Helical minibinders for the flagellar protein FliJ

The target was the bacterial flagellar protein FliJ, or possibly one domain of it.

Target sequence: MASQKAIDNAMRLRYIRALERFHKGIVSYLSTTSNISKEGYDKKIENSLKVLQRVDEISLYKGELQDLQKLVKKIISYRESDKDVEDIKEEILYESNQLEKSKNARRYKKDKHSGSKFEEWE

Starting binder, 66 residues: NFFLSEEEEEEFEELIERIESYILQLEFMLEELEFVIEEGDEDSFDYMIDILEEMEELMEKVEELQ

The predicted pose of the binder on its target:
Amino acid sequence: MASQKAIDNAMRLRYIRALERFHKGIVSYLSTTSNISKEGYDKKIENSLKVLQRVDEISLYKGELQDLQKLVKKIISYRESDKDVEDIKEEILYESNQLEKSKNARRYKKDKHSGSKFEEWE
Amino acid sequence: NFFLSEEEEEEFEELIERIESYILQLEFMLEELEFVIEEGDEDSFDYMIDILEEMEELMEKVEELQ
């Protein structure tokens, strides 16, 4: 029934949403949780990955989406890091803020009030 | 309109393709919602709320096109 183009675009949007939900959840956890331990961080990542890993990874072409994907993969990789968890938190929150500034600067003219998050993201 | 111009036919075809995309997105969101409900861990509630809000927004977009 649906075209292959529509299927491919819907799958890409599903992946983008999965990345965004993962990122939002981690930032919220880091911003609101007192006295984060490395074990608590690793457990949060493990739980968050249960949802993200259900969704097939799809190629992303827009720079801000590639930057989001890279940040998510970096967050996951910190499970293998010997860094102090407070340094990990600072790095993630800094990069998240930079990502948000870049996103807002590029989209303010076109996508306000249009429902663009349900349209093709290439 | 019973008879459409070539431009109106192209606009109609684009509308149908957009609705098909929206329906597919709703189906995917429902699958993700079902998984999150079945997992039932601490983080499930926040995911459920996000998915439900996105589904509601998309359903409103579909209604606007009808």

The site was mostly helical and rich in basic residues, taking in the target's N-terminal stretch up to Lys24, the segment from Lys44 to Val55, and the region around Phe118. The binder met it with two helices. All structures and changes in binding described here were computed, not measured. Each design was made from, and compared with, the best so far, called the working design.

Design 1. The thing to know about Y22K+F28V+E39Y+K61N is that it greatly weakened the predicted interaction. Binder Tyr22 had packed against target Phe118 and Glu119, hydrogen bonding to the latter, whereas lysine found no steady partner. The smaller Val28 left target Ala10 and Met11 for Leu13, keeping Arg14, and the pose shifted. Losing two aromatic rings was probably costly, though neither change was isolated.

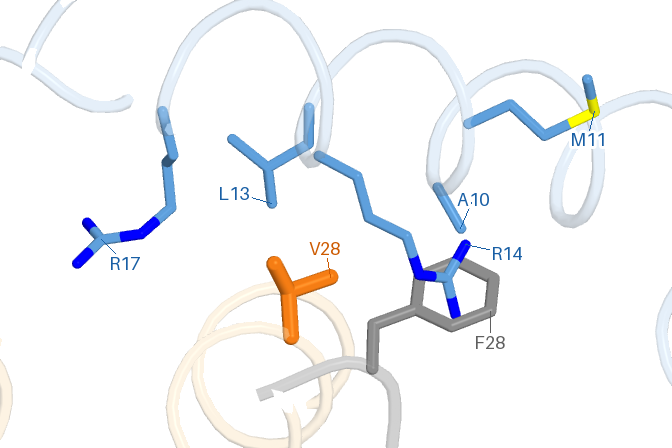
F28V near target Ala10, Met11, Leu13 and Arg14, with the old side chain gray, the new one orange and target residues blue. Here and below, any dashes link polar atoms that lie close in one sampled model; some don't hold up in repeat predictions, and the text doesn't count them.

Design 2. The predicted effect of E17R+E39I+E57A+L58Y was a large reduction in binding. Alanine removed binder Glu57's salt bridge to target Lys117 and its contact with Phe118, although Tyr58 still reached that ring. Binder Ile39 picked up target Lys50, while the new arginine, perhaps unsuited to so basic a surface, had no steady contact.

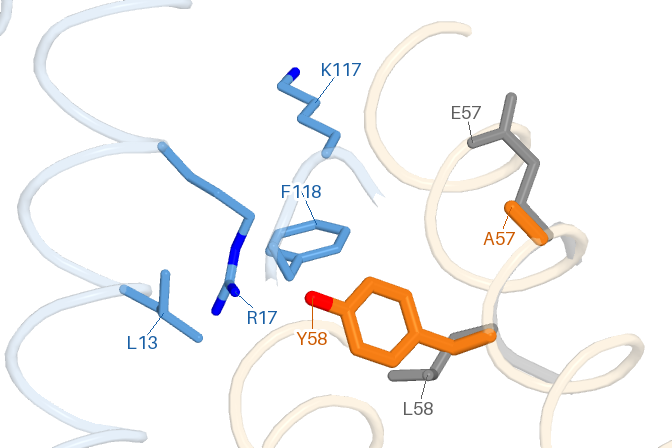
E57A and L58Y near target Lys117 and Phe118.

Design 3. With E20M, predicted affinity fell far below the working design's. Methionine touched target Ala2 just as glutamate had, but the pose moved and binder Tyr22 and Gln25 lost hydrogen bonds to target Glu119 and the Phe118 backbone. The local contacts did not explain so large an effect.

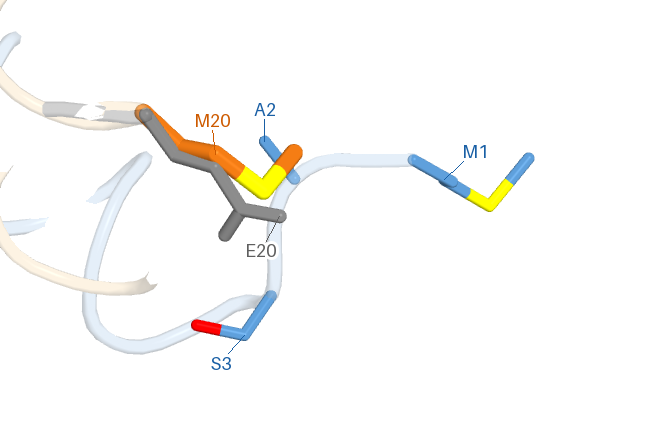
E20M beside target Met1, Ala2 and Ser3.

Design 4. The binder was altered by Y22G+L58M, and its modelled grip loosened greatly. No reliable pose emerged. Both original side chains had rested on target Phe118; glycine removes one entirely and tends to destabilize helices, either of which may have mattered.

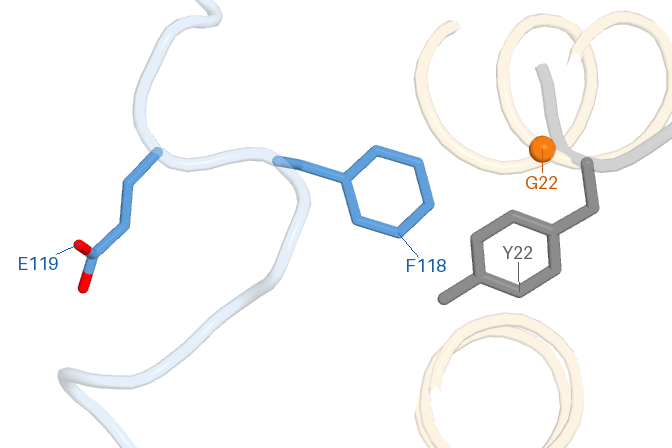
Y22G with target Phe118 and Glu119.

Design 5. E17Q+R18A+L24I+E31A turned out to weaken the predicted interaction severely. The complex could not be modelled with confidence. Binder Arg18 had touched target Glu119, and Leu24 had nestled among target Ala2, Ala6, Ile7 and Ala10. A β-branched isoleucine might fit there poorly, but it was only one of four changes.

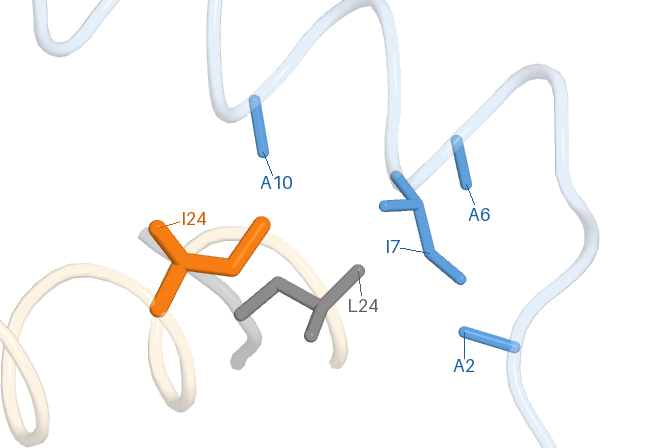
L24I, laid onto the earlier design's pose, with target Ala2, Ala6, Ile7 and Ala10.

Design 6. Judged against the working design, K61L was neutral for predicted binding. Leucine packed against target Phe118, which lysine had only grazed, and binder Arg18 gained a salt bridge to Glu119. Binder Gln25 and Met29 lost target Arg17, perhaps offsetting this. The mutation was not kept.

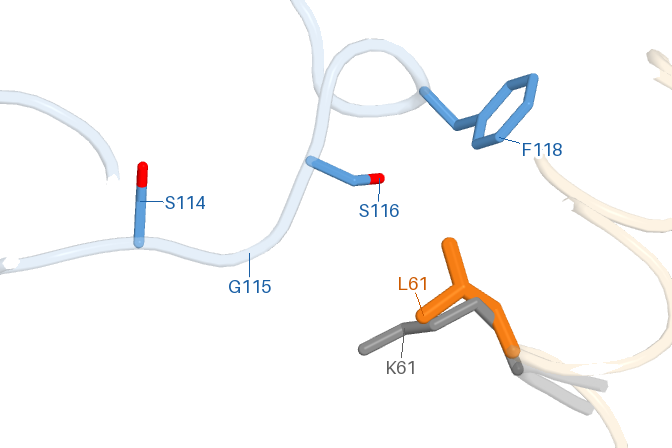
K61L near target Ser114, Gly115 and Phe118.

Design 7. For R18Y+E20K, computed affinity was diminished. Binder Tyr18 exchanged arginine's contact with target Glu119 for Phe118 and Trp121, while Lys20 stayed on target Ala2. The pose shifted and binder Tyr22 lost Phe118, so the new aromatic contacts apparently did not make up for the old.

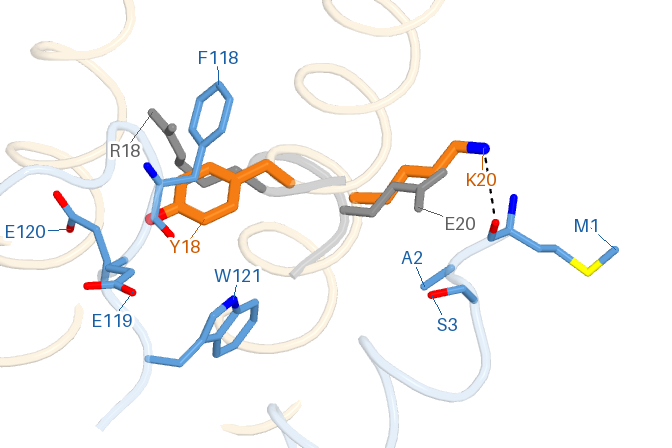
R18Y and E20K with target Ala2, Phe118, Glu119 and Trp121.

Design 8. Introducing R18K+E20M loosened the predicted grip considerably. Binder Lys18 touched target Glu122 instead of Glu119, and Met20 remained on Ala2. In the shifted pose, binder Gln25 lost target Ala10 and Arg17. E20M alone had done similar damage, so the lysine need not have contributed.

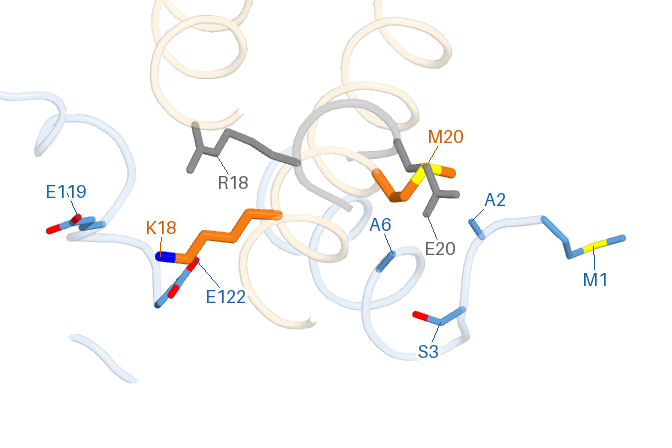
R18K and E20M with target Ala2, Glu119 and Glu122.

Design 9. What mattered about E17T+K61L was that it strengthened the predicted interaction. Binder Glu17 had only skimmed target Ser3 and Lys5, whereas threonine packed against Lys5, Ala6 and Trp121. Leu61 again met target Phe118. Since K61L alone had been neutral, the compact threonine probably supplied the gain, by itself or together with the leucine. This became the working design.

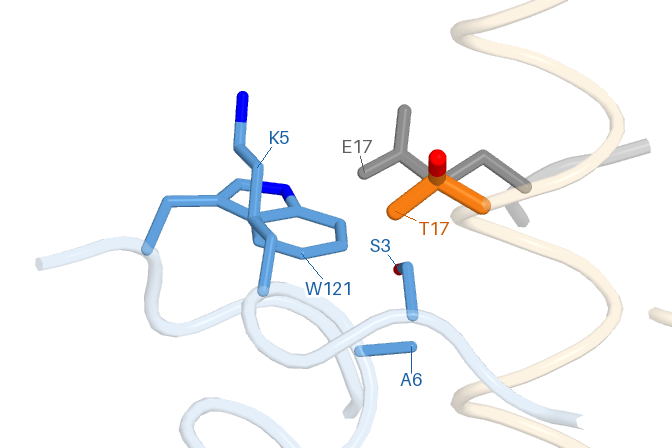
E17T among target Ser3, Lys5, Ala6 and Trp121.

Design 10. The effect of E20F+Y22F+L24Q+E32W was a steep drop in predicted binding. No dependable pose was found. The mutations removed side chains that had hydrogen bonded to target Ser3 and Glu119 and formed a salt bridge with Arg54. They also put polar glutamine where leucine had met the hydrophobic patch around target Ile7. Any of these could have hurt.

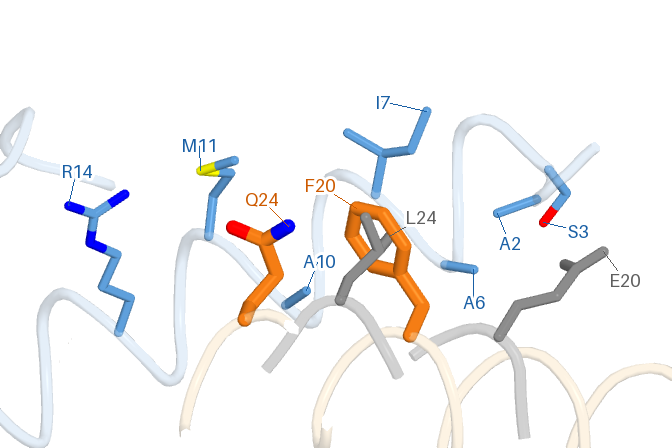
E20F and L24Q near target Ala2, Ser3, Ala6, Ile7 and Ala10.

Design 11. Y22H+F35K+Y47N+L61T left predicted affinity below that of the working design. Binder His22 and Thr61 both lost target Phe118, Asn47 gave up target Val51, and the pose shifted. Binder Phe35 had covered target Lys50, Val51 and Arg54; lysine retained only Arg54, a like charge. Reduced hydrophobic packing was a plausible common cause.

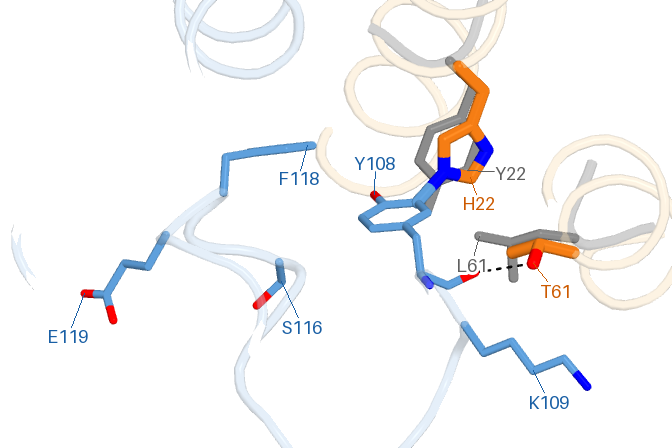
Y22H and L61T near target Phe118 and Glu119.

Design 12. The binder received L58F, and its modelled hold slackened markedly. Leucine had packed against target Phe118, but phenylalanine merely brushed Leu13. Binder Arg18 and Tyr22 also lost their polar bonds to target Glu119, suggesting that the larger ring disturbed this end of the interface.

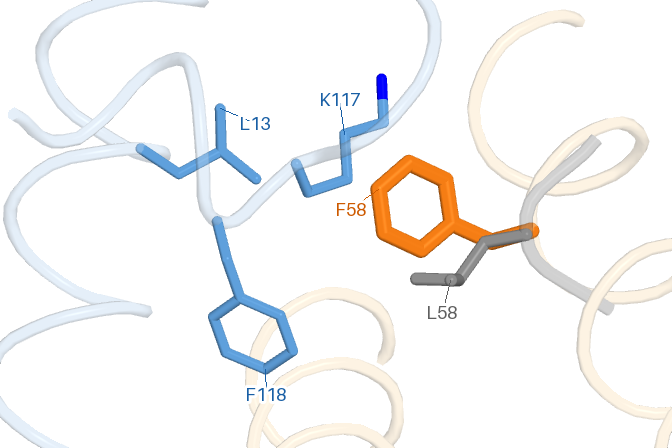
L58F with target Leu13, Lys117 and Phe118.

Design 13. R18K+S21N+E32Q+D50Q proved to weaken the predicted interaction. Salt bridges from binder positions 18, 32 and 50 to target Glu119, Arg54 and Lys24, respectively, all disappeared. Binder Asn21 preserved serine's hydrogen bond to target Asn9, but Thr17 lost Lys5 and Ala6. The cost could not be assigned to one mutation.

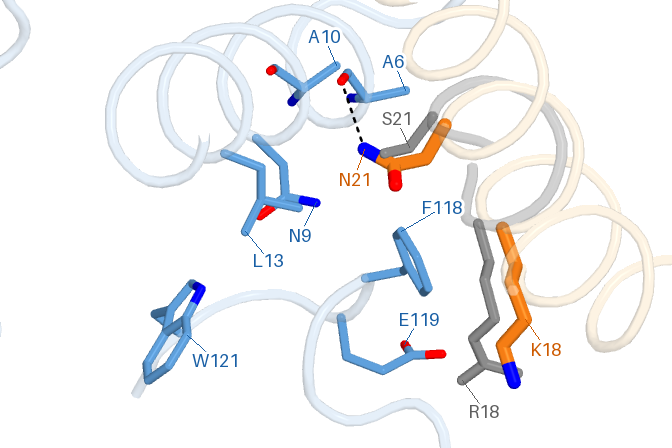
S21N and R18K with target Ala6, Asn9 and Glu119.

Design 14. Against the working design, M29F+D50E+I51F+L58F sharply reduced predicted binding. Binder Glu50 kept the salt bridge to target Lys24, and Phe51 lay on target Arg17, whereas isoleucine had met Arg21. Positions 29 and 58 both lost target Phe118 as the pose moved. The added rings may have been too bulky, as L58F alone had suggested.

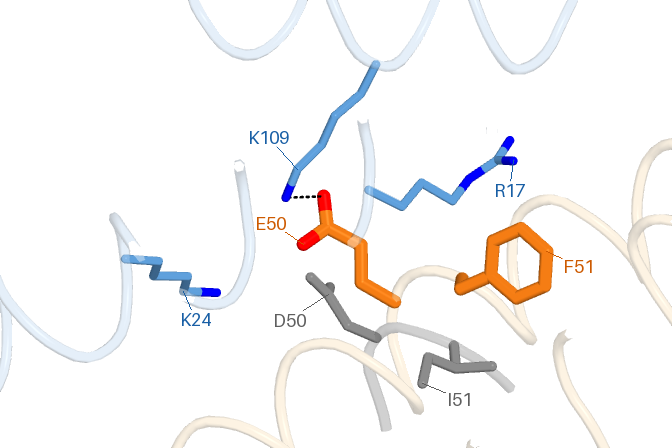
D50E and I51F near target Arg17 and Lys24, with the old binder laid onto the new pose.

Design 15. With E32D, predicted affinity improved. Glutamate had paired with target Arg54, while aspartate bridged both Arg14 and Arg54. Binder Glu31 also engaged Arg14, and Val36 packed against target Val51. The shorter side chain seemed to place its charge better between the arginines, and this became the working design.

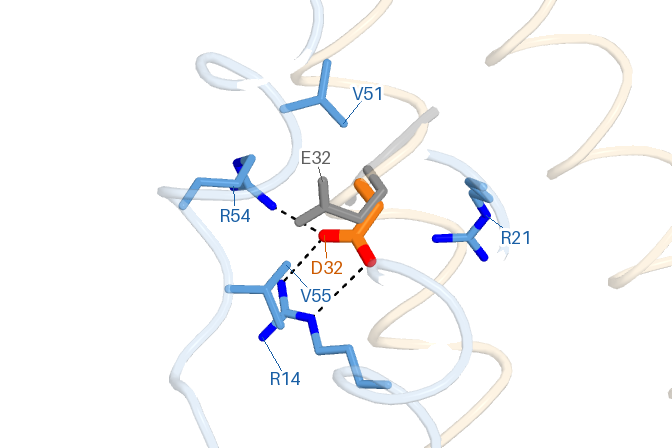
E32D with target Arg14, Arg21, Val51 and Arg54.

Design 16. The binder was changed by E60K, and its predicted grip stayed about as it was. Neither side chain made steady contact with the target, which probably explains why reversing the charge mattered so little. It was not carried forward.

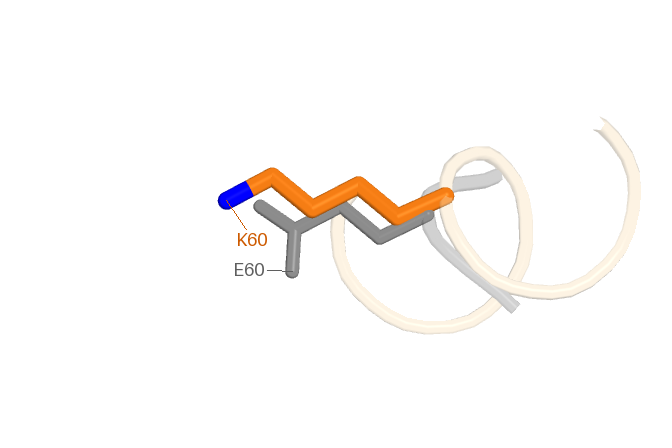
E60K, with no target residue close enough to be drawn.

Design 17. The point about D32S is that it weakened the predicted interaction. Serine lost both salt bridges, to target Arg14 and Arg54, and binder Glu31 also let go of Arg14. Together with E32D, this suggested that a short side chain was not enough without the negative charge.

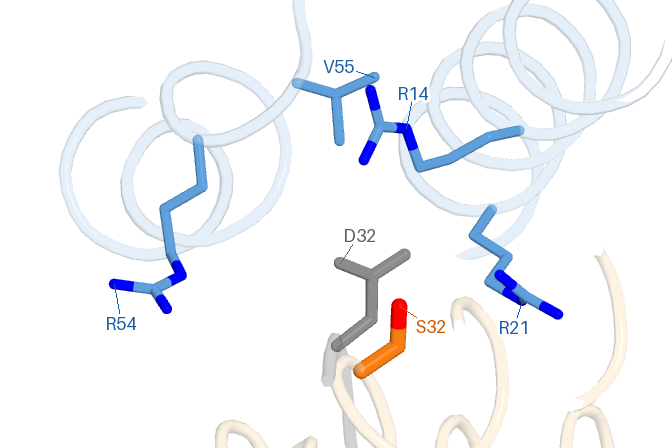
D32S near target Arg14, Arg21 and Arg54.

Design 18. The effect of M29L+Y47N+D50M+L58V on predicted binding was an improvement. Binder Met50 traded aspartate's salt bridge to target Lys24 for packing against Arg21 and Lys24. Leu29 and Val58 left target Phe118, and Asn47 only grazed Arg21 and Val51. Binder Asp32 added a salt bridge to target Arg21, and Gln25 hydrogen bonded to Arg17, though the polar bonds to Glu119 vanished. The interface may have settled better around the arginines, but no single mutation could be credited. All four entered the working design.

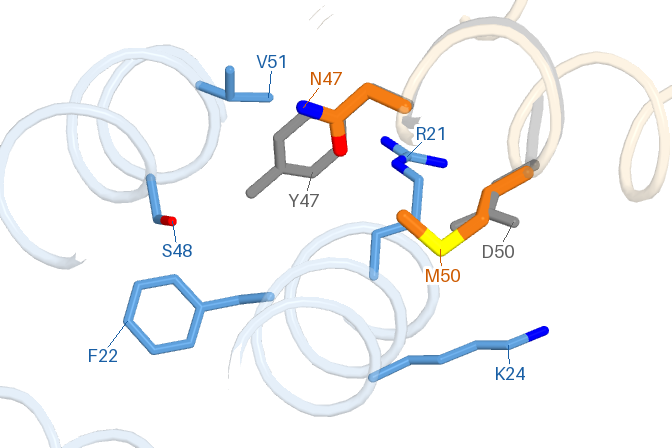
Y47N and D50M with target Arg21, Lys24 and Val51.

Design 19. With E20W, predicted affinity was essentially retained. Tryptophan replaced glutamate's hydrogen bonds to target Ser3 with one to the Met1 backbone, and packed against Met1 and Ala2. The exchange looked roughly even, unlike methionine's in an earlier background, and was not kept.

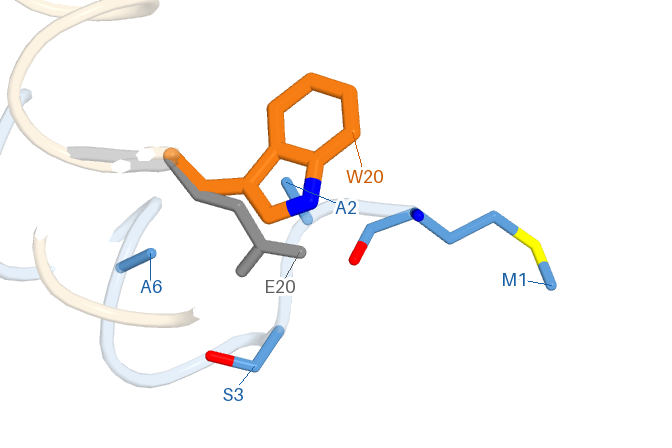
E20W beside target Met1, Ala2 and Ser3.

The best overall was design 18, carrying E17T+M29L+E32D+Y47N+D50M+L58V+K61L. It had a confidently modelled interface and was predicted to bind far better than the start.

Final sequence: NFFLSEEEEEEFEELITRIESYILQLEFLLEDLEFVIEEGDEDSFDNMIMILEEMEEVMELVEELQ

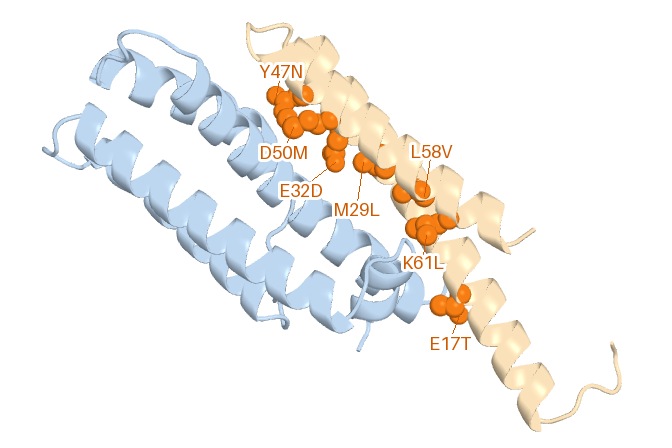
The final complex, with the target pale blue, the binder pale orange and side chains that differ from the start as orange spheres.

The predictions favored a first helix that combined hydrophobic packing with well-placed acids. Binder Leu24 and Phe28 covered the patch around target Ala10, Phe35 and Val36 covered Val51, and Tyr22 lay on Phe118. Every design replacing Tyr22, Leu24, Phe28 or Phe35 fared worse, though always with other mutations present. Better isolated were the preferences for compact threonine at 17, alongside Leu61, and for aspartate at 32, facing target Arg14, Arg21 and Arg54. Binder Ser21 and Gln25 supplied hydrogen bonds to target Asn9 and Arg17.

On the second helix, the favored design laid Met50 and Ile51 against target Arg21, with Glu54 and Asp43 pairing with target Arg21 and Lys44. Its polar bonds to target Glu119 had proved dispensable, position 60 tolerated charge reversal, and position 20 accepted glutamate or tryptophan. The predictions argued against methionine at 20, an aromatic ring at 58, and removing the negative charge at 32.